The target was CheW from Gammaproteobacteria, an adaptor protein that couples chemoreceptors to the kinase CheA in chemotaxis.

Target sequence: MNSNAAQKIDVDLQSEQGVDQYLTFYLAGEEYGINILKVQEIRGWSEATPMPNTPESILGVINLRGTVVPIVELRSHFNLPDAPRGPTTVIIVVKAEEKNGNQRTMGMVVDAVSEVHNIAATDIQPAPQVGDAEDQPAIAGLATMEEHMIIILDVDDLMINRVLGMADEEPTI

The binder was a 115-residue nanobody, starting from this sequence: QLQLVESGGGLVQAGGSMRLSCAASRNVESFLVGWHRQAPGKQRELVAKILLLGTSYADSVKGRFTISRDNTKNTVYLQMNSLKVEDTAVYYCAALLFSEKTTYWGQGTQVTVSS

The two are predicted to dock like this:
Amino acid sequence: MNSNAAQKIDVDLQSEQGVDQYLTFYLAGEEYGINILKVQEIRGWSEATPMPNTPESILGVINLRGTVVPIVELRSHFNLPDAPRGPTTVIIVVKAEEKNGNQRTMGMVVDAVSEVHNIAATDIQPAPQVGDAEDQPAIAGLATMEEHMIIILDVDDLMINRVLGMADEEPTI
Amino acid sequence: QLQLVESGGGLVQAGGSMRLSCAASRNVESFLVGWHRQAPGKQRELVAKILLLGTSYADSVKGRFTISRDNTKNTVYLQMNSLKVEDTAVYYCAALLFSEKTTYWGQGTQVTVSS
Repeated sequence: MNSNAAQKIDVDLQSEQGVDQYLTFYLAGEEYGINILKVQEIRGWSEATPMPNTPESILGVINLRGTVVPIVELRSHFNLPDAPRGPTTVIIVVKAEEKNGNQRTMGMVVDAVSEVHNIAATDIQPAPQVGDAEDQPAIAGLATMEEHMIIILDVDDLMINRVLGMADEEPTI
Repeated sequence: QLQLVESGGGLVQAGGSMRLSCAASRNVESFLVGWHRQAPGKQRELVAKILLLGTSYADSVKGRFTISRDNTKNTVYLQMNSLKVEDTAVYYCAALLFSEKTTYWGQGTQVTVSS
């Protein structure tokens, strides 16, 4: 039994013709984008349950339909200035895939969602070198729109390498 | 799983206004909801979309159309002002559920703008 009947006429919302869809959002006045296939859910901001002894960028956890999901404040993770949360503040729940095929889920707090863009792979330029290569940019590329730029994030790299790397770098003894 | 029913279409004079409604069988606040239209012999095109508080519009309707959502009624609206004959089409409501990567469609409502 094929459950894909609901998508047979929706070519305009999801395209496999060399164009991917990106959910965009704002952090400190800049527009960022993530591949929509990595997005599991978007919800308005609500308080996370704090956890002791976590990195500063980890605000805590939420219960997402029985699954405990860590919540990262992206401003803090990117060392951007703090800002109070407001009515546009949202949590973007994303799924990342580890190299071994395991999946991880986290929520990312952002200033506001913007929209969904269709972006051809040929319109995404490689990111310029930013800091040391070992500091691992989570940037997959830069998409130049007509009058502005969108910073494309690599969700797998961001979640798996940056979050795990921060946790692995602290002494546990 | 999700049912969408459009209403509010009909005949309207050029320069007039009309509001379309898309009634959903459940809350769609966290869905990407869009209005699409298809004129006879043409491809379906996105007109407007809404996700949480974010909205966007096709260039051809900017300043004339407004998309909005009433979460207490599970309804998404398309307010269409300053209608033109070229706005004549069947208008479809669509909602994308991110977790399933599934788009749900309504059956459409006809909008006819006469000169």

The modelled site on CheW spanned strand residues including Gln40, Ile42 to Gly44, Val90 and Val113 to Val116, a short helix from Ile36 to Lys38, and loops at Asp10 to Leu13 and Pro87 to Thr89. Numbering here runs sequentially along each chain and follows no antibody scheme. All structures and binding effects below were predicted by computation, and none was measured. Each candidate was made from the parent, the best design at that point, and compared with it.

The K101S variant's predicted affinity for CheW seemed about the same as that of the starting design. The substitution replaced a long, positively charged CDR3 side chain with a small polar one. Neither version could be placed reliably on the target, so there were no contacts to interpret, and the starting design remained the parent.

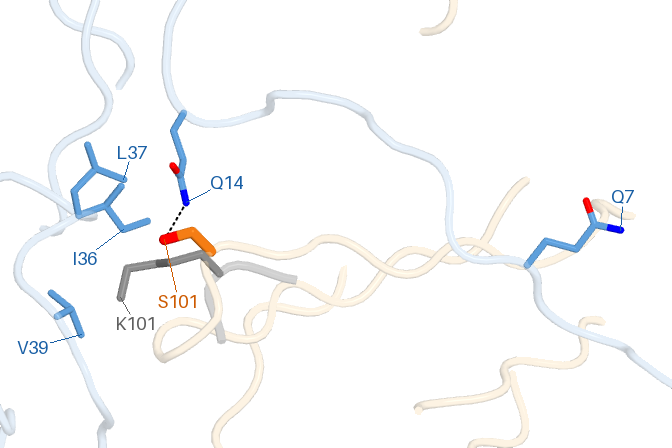
K101S is shown with the old side chain in gray, the new one in orange, and target residues Gln7, Gln14, Ile36, Leu37 and Val39 in blue. The close-ups each come from a single predicted structure, whose polar contacts are dashed; only those that persist from model to model count as bonds in the text.

As for T103Q, also in CDR3, the nanobody was predicted to bind about as well as before. The threonine's partners were unknown because the parent's placement was uncertain, and the longer glutamine found no consistent partner on CheW. Threonine was retained.

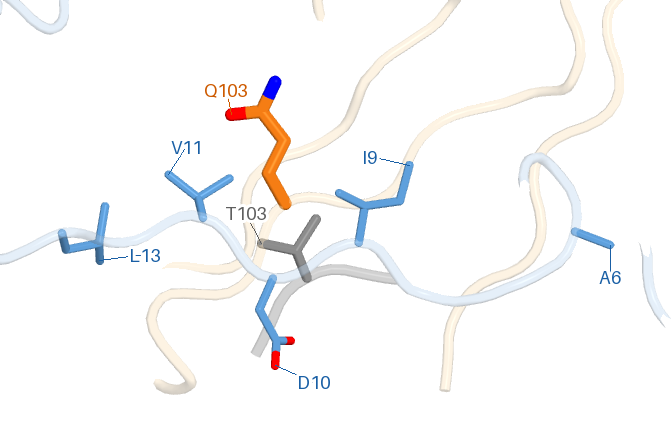
T103Q is shown with target residues Ala6, Ile9, Asp10, Val11 and Leu13.

The computed effect of L32P on binding was unfavorable, and it was dropped. Neither parent nor candidate had a trustworthy orientation on CheW, so contacts could not explain this. Proline restricts the backbone and lacks an amide hydrogen, which may have disturbed this part of CDR1.

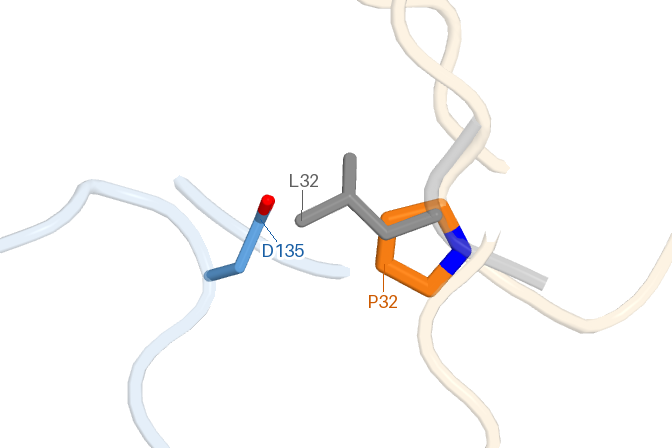
L32P is shown near target Asp135, with the old binder overlaid on the new pose.

Predicted affinity improved with S30G, which became the new parent. The serine's contacts could not be assigned, while the glycine, in CDR1, only grazed target Ile42. So faint a contact was an unlikely explanation by itself; removing the side chain may instead have made room or let the loop adopt a better shape.

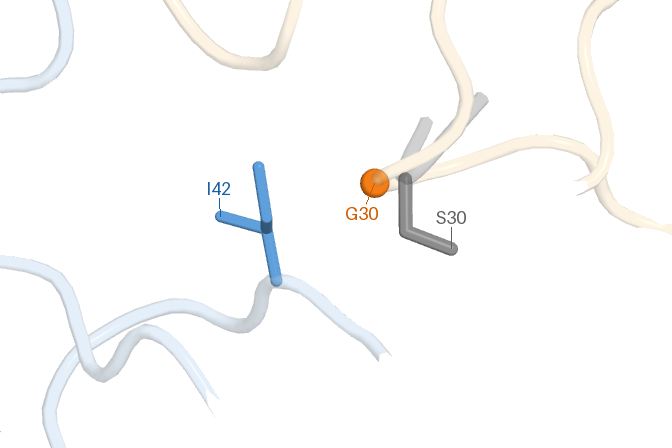
S30G is shown beside target Ile42.

I'd call L52W a predicted winner for binding CheW, and it was carried forward. In CDR2, the leucine had rested against target Ile42 and Val90. Tryptophan kept Val90 and exchanged Ile42 for Arg43 and Gly44, while binder Ser99 gained contact with target Gln40. A glycine leaves a strand's backbone exposed, and the broad, flat indole ring probably covered that surface better than leucine could.

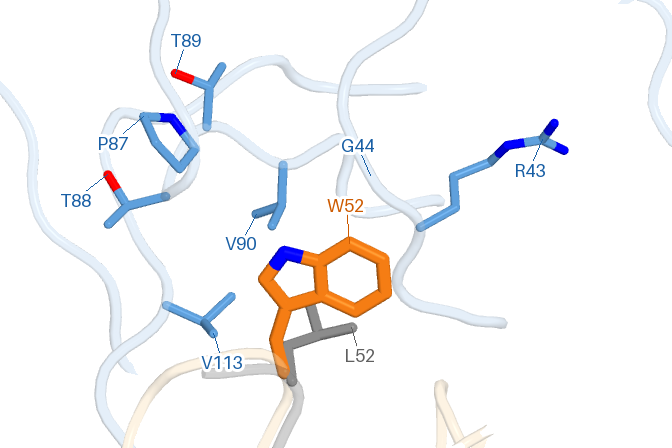
L52W is shown among target residues Arg43, Gly44, Pro87, Thr88, Thr89, Val90 and Val113.

With L97S, the modelled association with the target seemed to improve, and this substitution also joined the parent. Neither residue at this CDR3 position touched CheW consistently, so the contacts gave no reason. Possibly a small polar side chain suited the loop better than a hydrophobic one with no partner on the target.

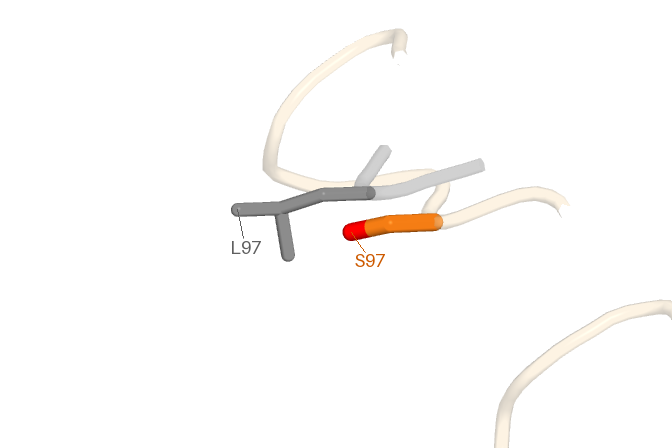
L97S is shown with no target residue near enough to be drawn.

The F98M variant's computed affinity appeared lower than the parent's. Binder Phe98, in CDR3, had nestled among target Ile36, Val39, Ile42 and Val116, and methionine no longer reached Val116. Binder Lys101 also lost its hydrogen bond to the backbone of target Ile36, although binder Thr102 picked up target Lys8. A rigid ring probably filled this hydrophobic patch more fully than a slender, flexible chain, and phenylalanine stayed.

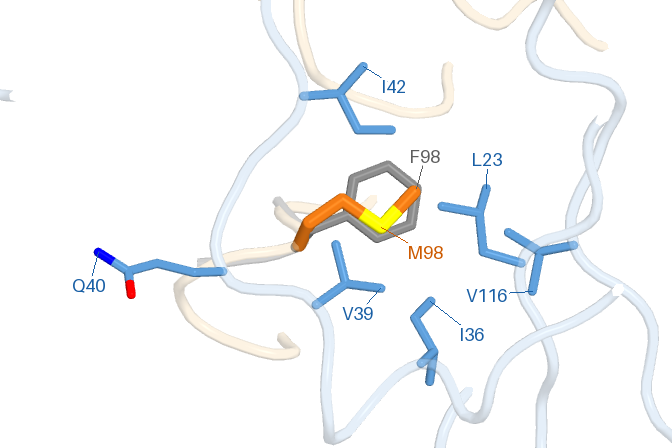
F98M is shown with target residues Leu23, Ile36, Val39, Gln40, Ile42 and Val116.

As for W52V with S56N, both in CDR2, the candidate ended up binding worse in the prediction and was set aside. Binder Trp52 had covered target Arg43, Gly44 and Val90 and hydrogen-bonded to the backbone of Pro87. Valine met only Val90 and Val113, and its side chain could form no such bond. At binder position 56, serine had brushed target Glu115, and asparagine brushed Ser114 as well. Losing the indole was the likelier cause, though the substitutions were not tested apart.

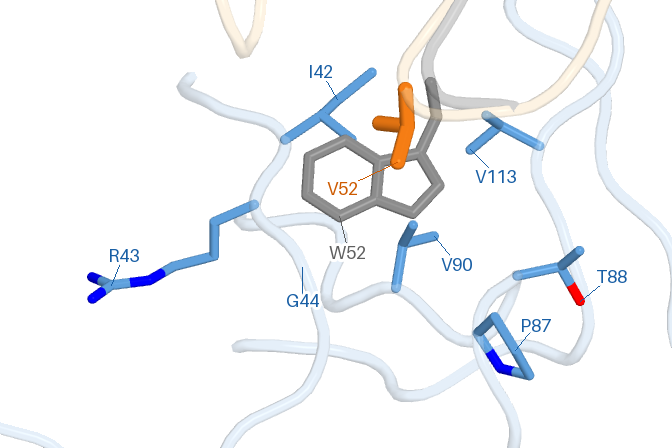
W52V is shown with target residues Ile42, Arg43, Gly44, Pro87, Thr88, Val90 and Val113.

Together, W52Y and T103L had an unfavorable predicted effect on binding, and neither was kept. Tyrosine lay against target Gly44, Val90 and Val113 but lacked tryptophan's Arg43 contact and Pro87 bond. Binder Thr103 had skimmed target Asp10 and Val11, whereas Leu103 paired its backbone with that of target Gln7.

The nanobody also moved: its Ser56 bonded to target Glu115, and its Thr102 and Tyr104 met target Ala6. Meanwhile, binder Leu53 left target Pro87, and binder Lys101 lost its bond to the target's Ile36 backbone. An aromatic ring alone may not have sufficed at position 52, but the second substitution and the movement left the cause open.

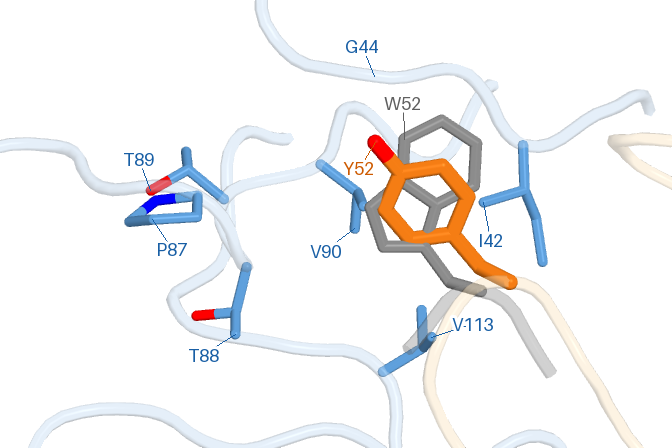
W52Y is shown with target residues Ile42, Gly44, Pro87, Thr88, Thr89, Val90 and Val113.

Predicted affinity was essentially unaltered by T102R, so the parent stood. This CDR3 threonine had made only glancing contact with target Ile9 and Asp10, and arginine made no lasting contact at all. Placing a positive charge near an aspartate was not enough to produce a salt bridge.

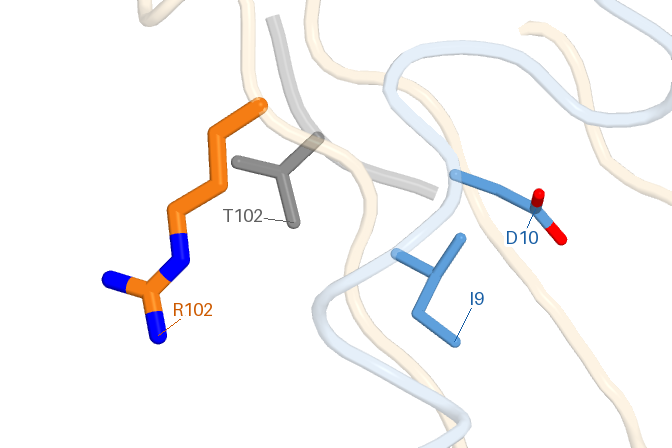
T102R is shown near target Ile9 and Asp10.

I'd count the CDR2 pair G54S and S56T as a win for predicted binding, and both entered the parent. Binder Gly54 had lacked a regular partner, whereas serine sat against target Ser114 and hydrogen-bonded to its backbone. Binder Thr56, like the serine before it, only grazed target Glu115. Farther off, binder Leu32 gained target Val11, and binder Thr103 bonded to the Val11 backbone and leaned on target Asp12. A small polar residue satisfying a strand's backbone was a plausible source of the gain, but the result belonged to the pair.

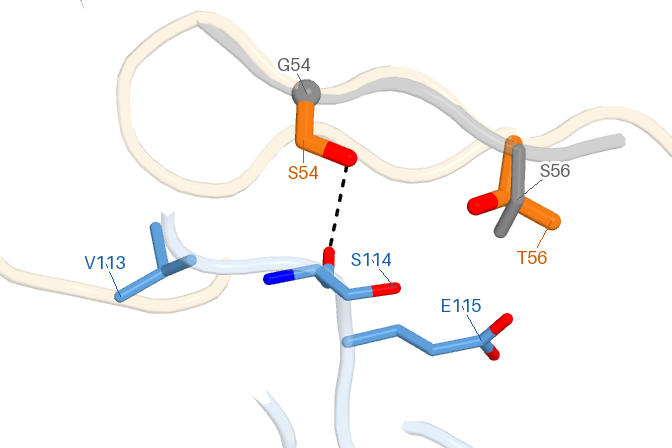
G54S and S56T are shown with target residues Val113, Ser114 and Glu115.

With K49R, the predicted association seemed to hold, and the parent kept lysine. Both CDR2 residues formed a salt bridge with target Glu115 and a hydrogen bond to the Val116 backbone. The nanobody shifted, and target Val11 lost contact with binder positions 49, 32, 36 and 94, while binder Thr56 gained a hydrogen bond to Glu115. Preserving the positive charge and its polar partners probably made the exchange tolerable.

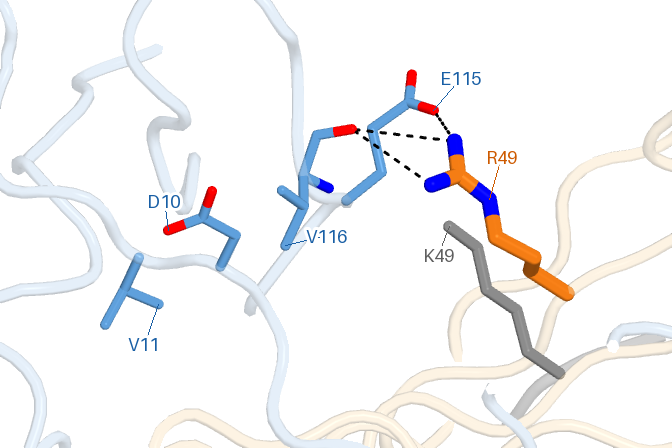
K49R is shown with target residues Asp10, Val11, Glu115 and Val116.

Seemingly, the L32W variant's modelled affinity was much the same as the parent's, and it was not adopted. Binder Leu32 had bridged target Val11 and Val116, while tryptophan touched only Val116. As the nanobody repositioned, its Lys49 traded the target backbone at Val116 for that at Ser114, and its Gln107 bonded to the backbone of target Ser3. Binder His36 and Leu51 lost target Val11 and Ile42, respectively. These gains and losses may have roughly cancelled.

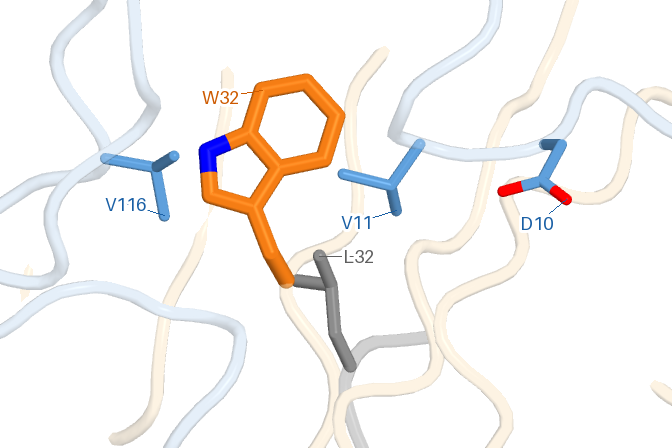
L32W is shown with target residues Asp10, Val11 and Val116.

As for L96E, the nanobody was expected to bind worse, so leucine stayed. In CDR3, Leu96 had pressed against target Leu13; glutamate only skimmed target Gln21 and Ile36. The binder moved, and its Leu32, His36 and Ala94 all came away from target Val11. A carboxylate is costly to remove from water, which probably made it a poor match for this hydrophobic neighborhood.

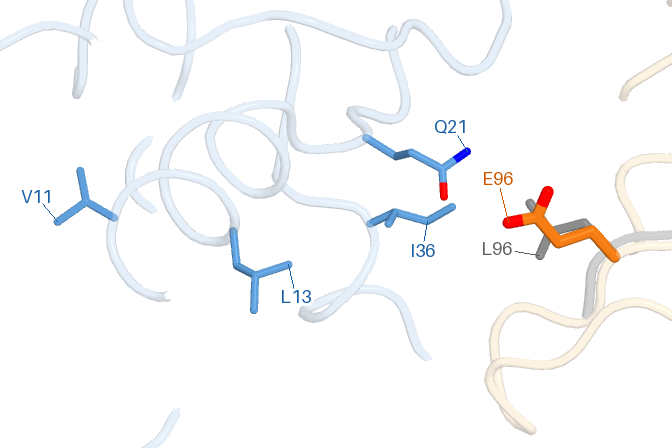
L96E is shown with target residues Val11, Leu13, Gln21 and Ile36.

The effect of L51T on binding was computed to be unfavorable, and the parent was unchanged. Leu51 in CDR2 had spanned target Ile42, Val113 and Glu115, but threonine reached only Val113. Binder Lys101 gained contact with target Leu13, while binder Thr103 lost its bond to that residue's backbone. Threonine was probably too short and polar to span the two strands as leucine had.

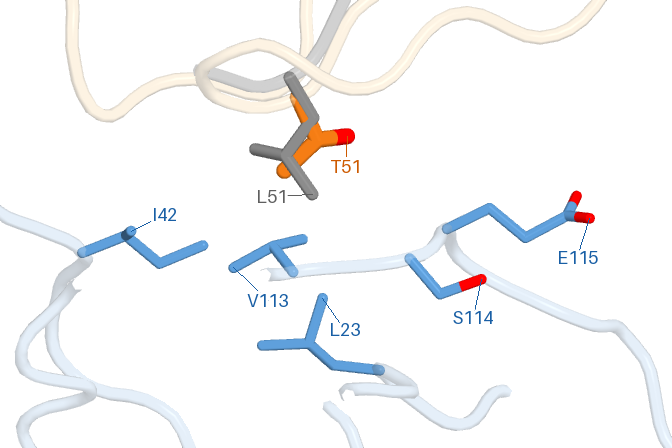
L51T is shown with target residues Leu23, Ile42, Val113, Ser114 and Glu115.

For L32Q, predicted affinity was largely unaltered, and leucine was retained. Glutamine gave up leucine's contact with target Val11 but stayed against Val116 and hydrogen-bonded to its backbone. In the shifted complex, binder Leu96 moved from target Leu13 to Val116, binder Phe98 gained target Leu23, and binder His36 and Ala94 left Val11. The new interactions may have offset the lost hydrophobic contacts.

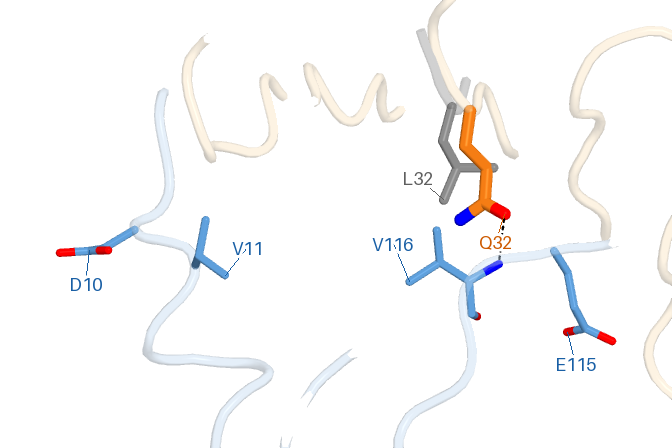
L32Q is shown with target residues Asp10, Val11, Glu115 and Val116.

I'd call S54T with F98V a loser by a wide margin for predicted binding, and both were discarded. Binder Thr54 still lay against target Ser114, but its hydrogen bond moved from that residue's backbone to Val113's. Binder Val98 kept target Ile36 and Val39 while losing Ile42 and Val116. The nanobody shifted, bringing its Leu96 onto target Val116 and its Lys101 onto target Ile36, but its Leu32 and His36 left target Val11 and its Lys49 lost the Val116 backbone bond. Given the F98M result, an underfilled hydrophobic patch was the likelier cause, though S54T may have contributed.

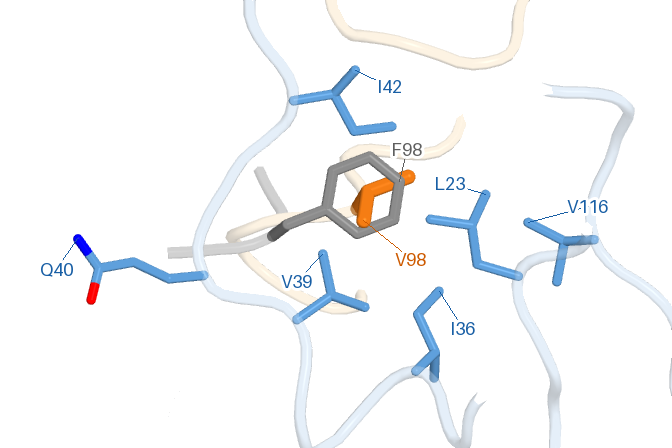
F98V is shown with target residues Leu23, Ile36, Val39, Gln40, Ile42 and Val116.

The best design of the series carried S30G, L52W, G54S, S56T and L97S. It ranked far above the start in predicted binding, and its interface was modelled with confidence.

Final sequence: QLQLVESGGGLVQAGGSMRLSCAASRNVEGFLVGWHRQAPGKQRELVAKILWLSTTYADSVKGRFTISRDNTKNTVYLQMNSLKVEDTAVYYCAALSFSEKTTYWGQGTQVTVSS

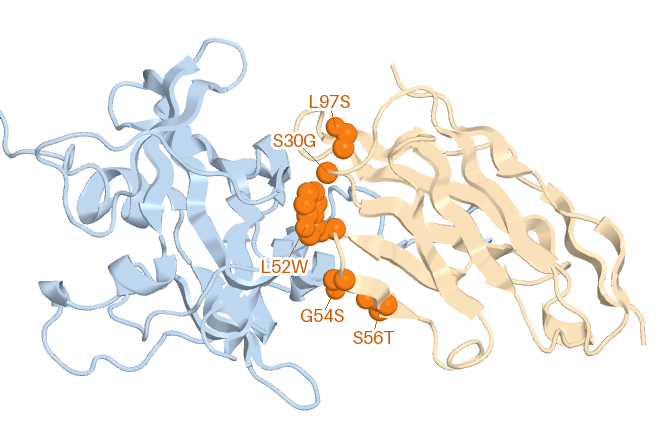
The whole final complex is shown with CheW in pale blue, the nanobody in pale orange, and side chains that differ from the start as orange spheres.

Overall, the predictions favored a binder that covered CheW's hydrophobic surface with large nonpolar side chains. Binder Phe98 filled the patch of target Ile36, Val39, Ile42 and Val116, and binder Trp52 lay across target Arg43, Gly44 and Val90 while bonding to the Pro87 backbone. Leucine suited binder position 51, against target Ile42 and Val113, and position 96, against target Leu13.

Around these, the favored design paired a positive charge at position 49, where lysine and arginine both served, with target Glu115. It also hydrogen-bonded to the target's backbone through binder Ser54, which was favored together with Thr56, and through Ser99, Lys101 and Thr103. Glycine was preferred at binder position 30 and serine at 97, despite little or no contact, while position 32 accepted leucine, tryptophan or glutamine and position 102 tolerated arginine.

The predictions argued against proline at binder position 32, threonine at 51, glutamate at 96 and methionine at 98. Less directly, because the evidence came from paired substitutions, they also argued against valine at 98 and against trading the tryptophan at 52 for valine or tyrosine.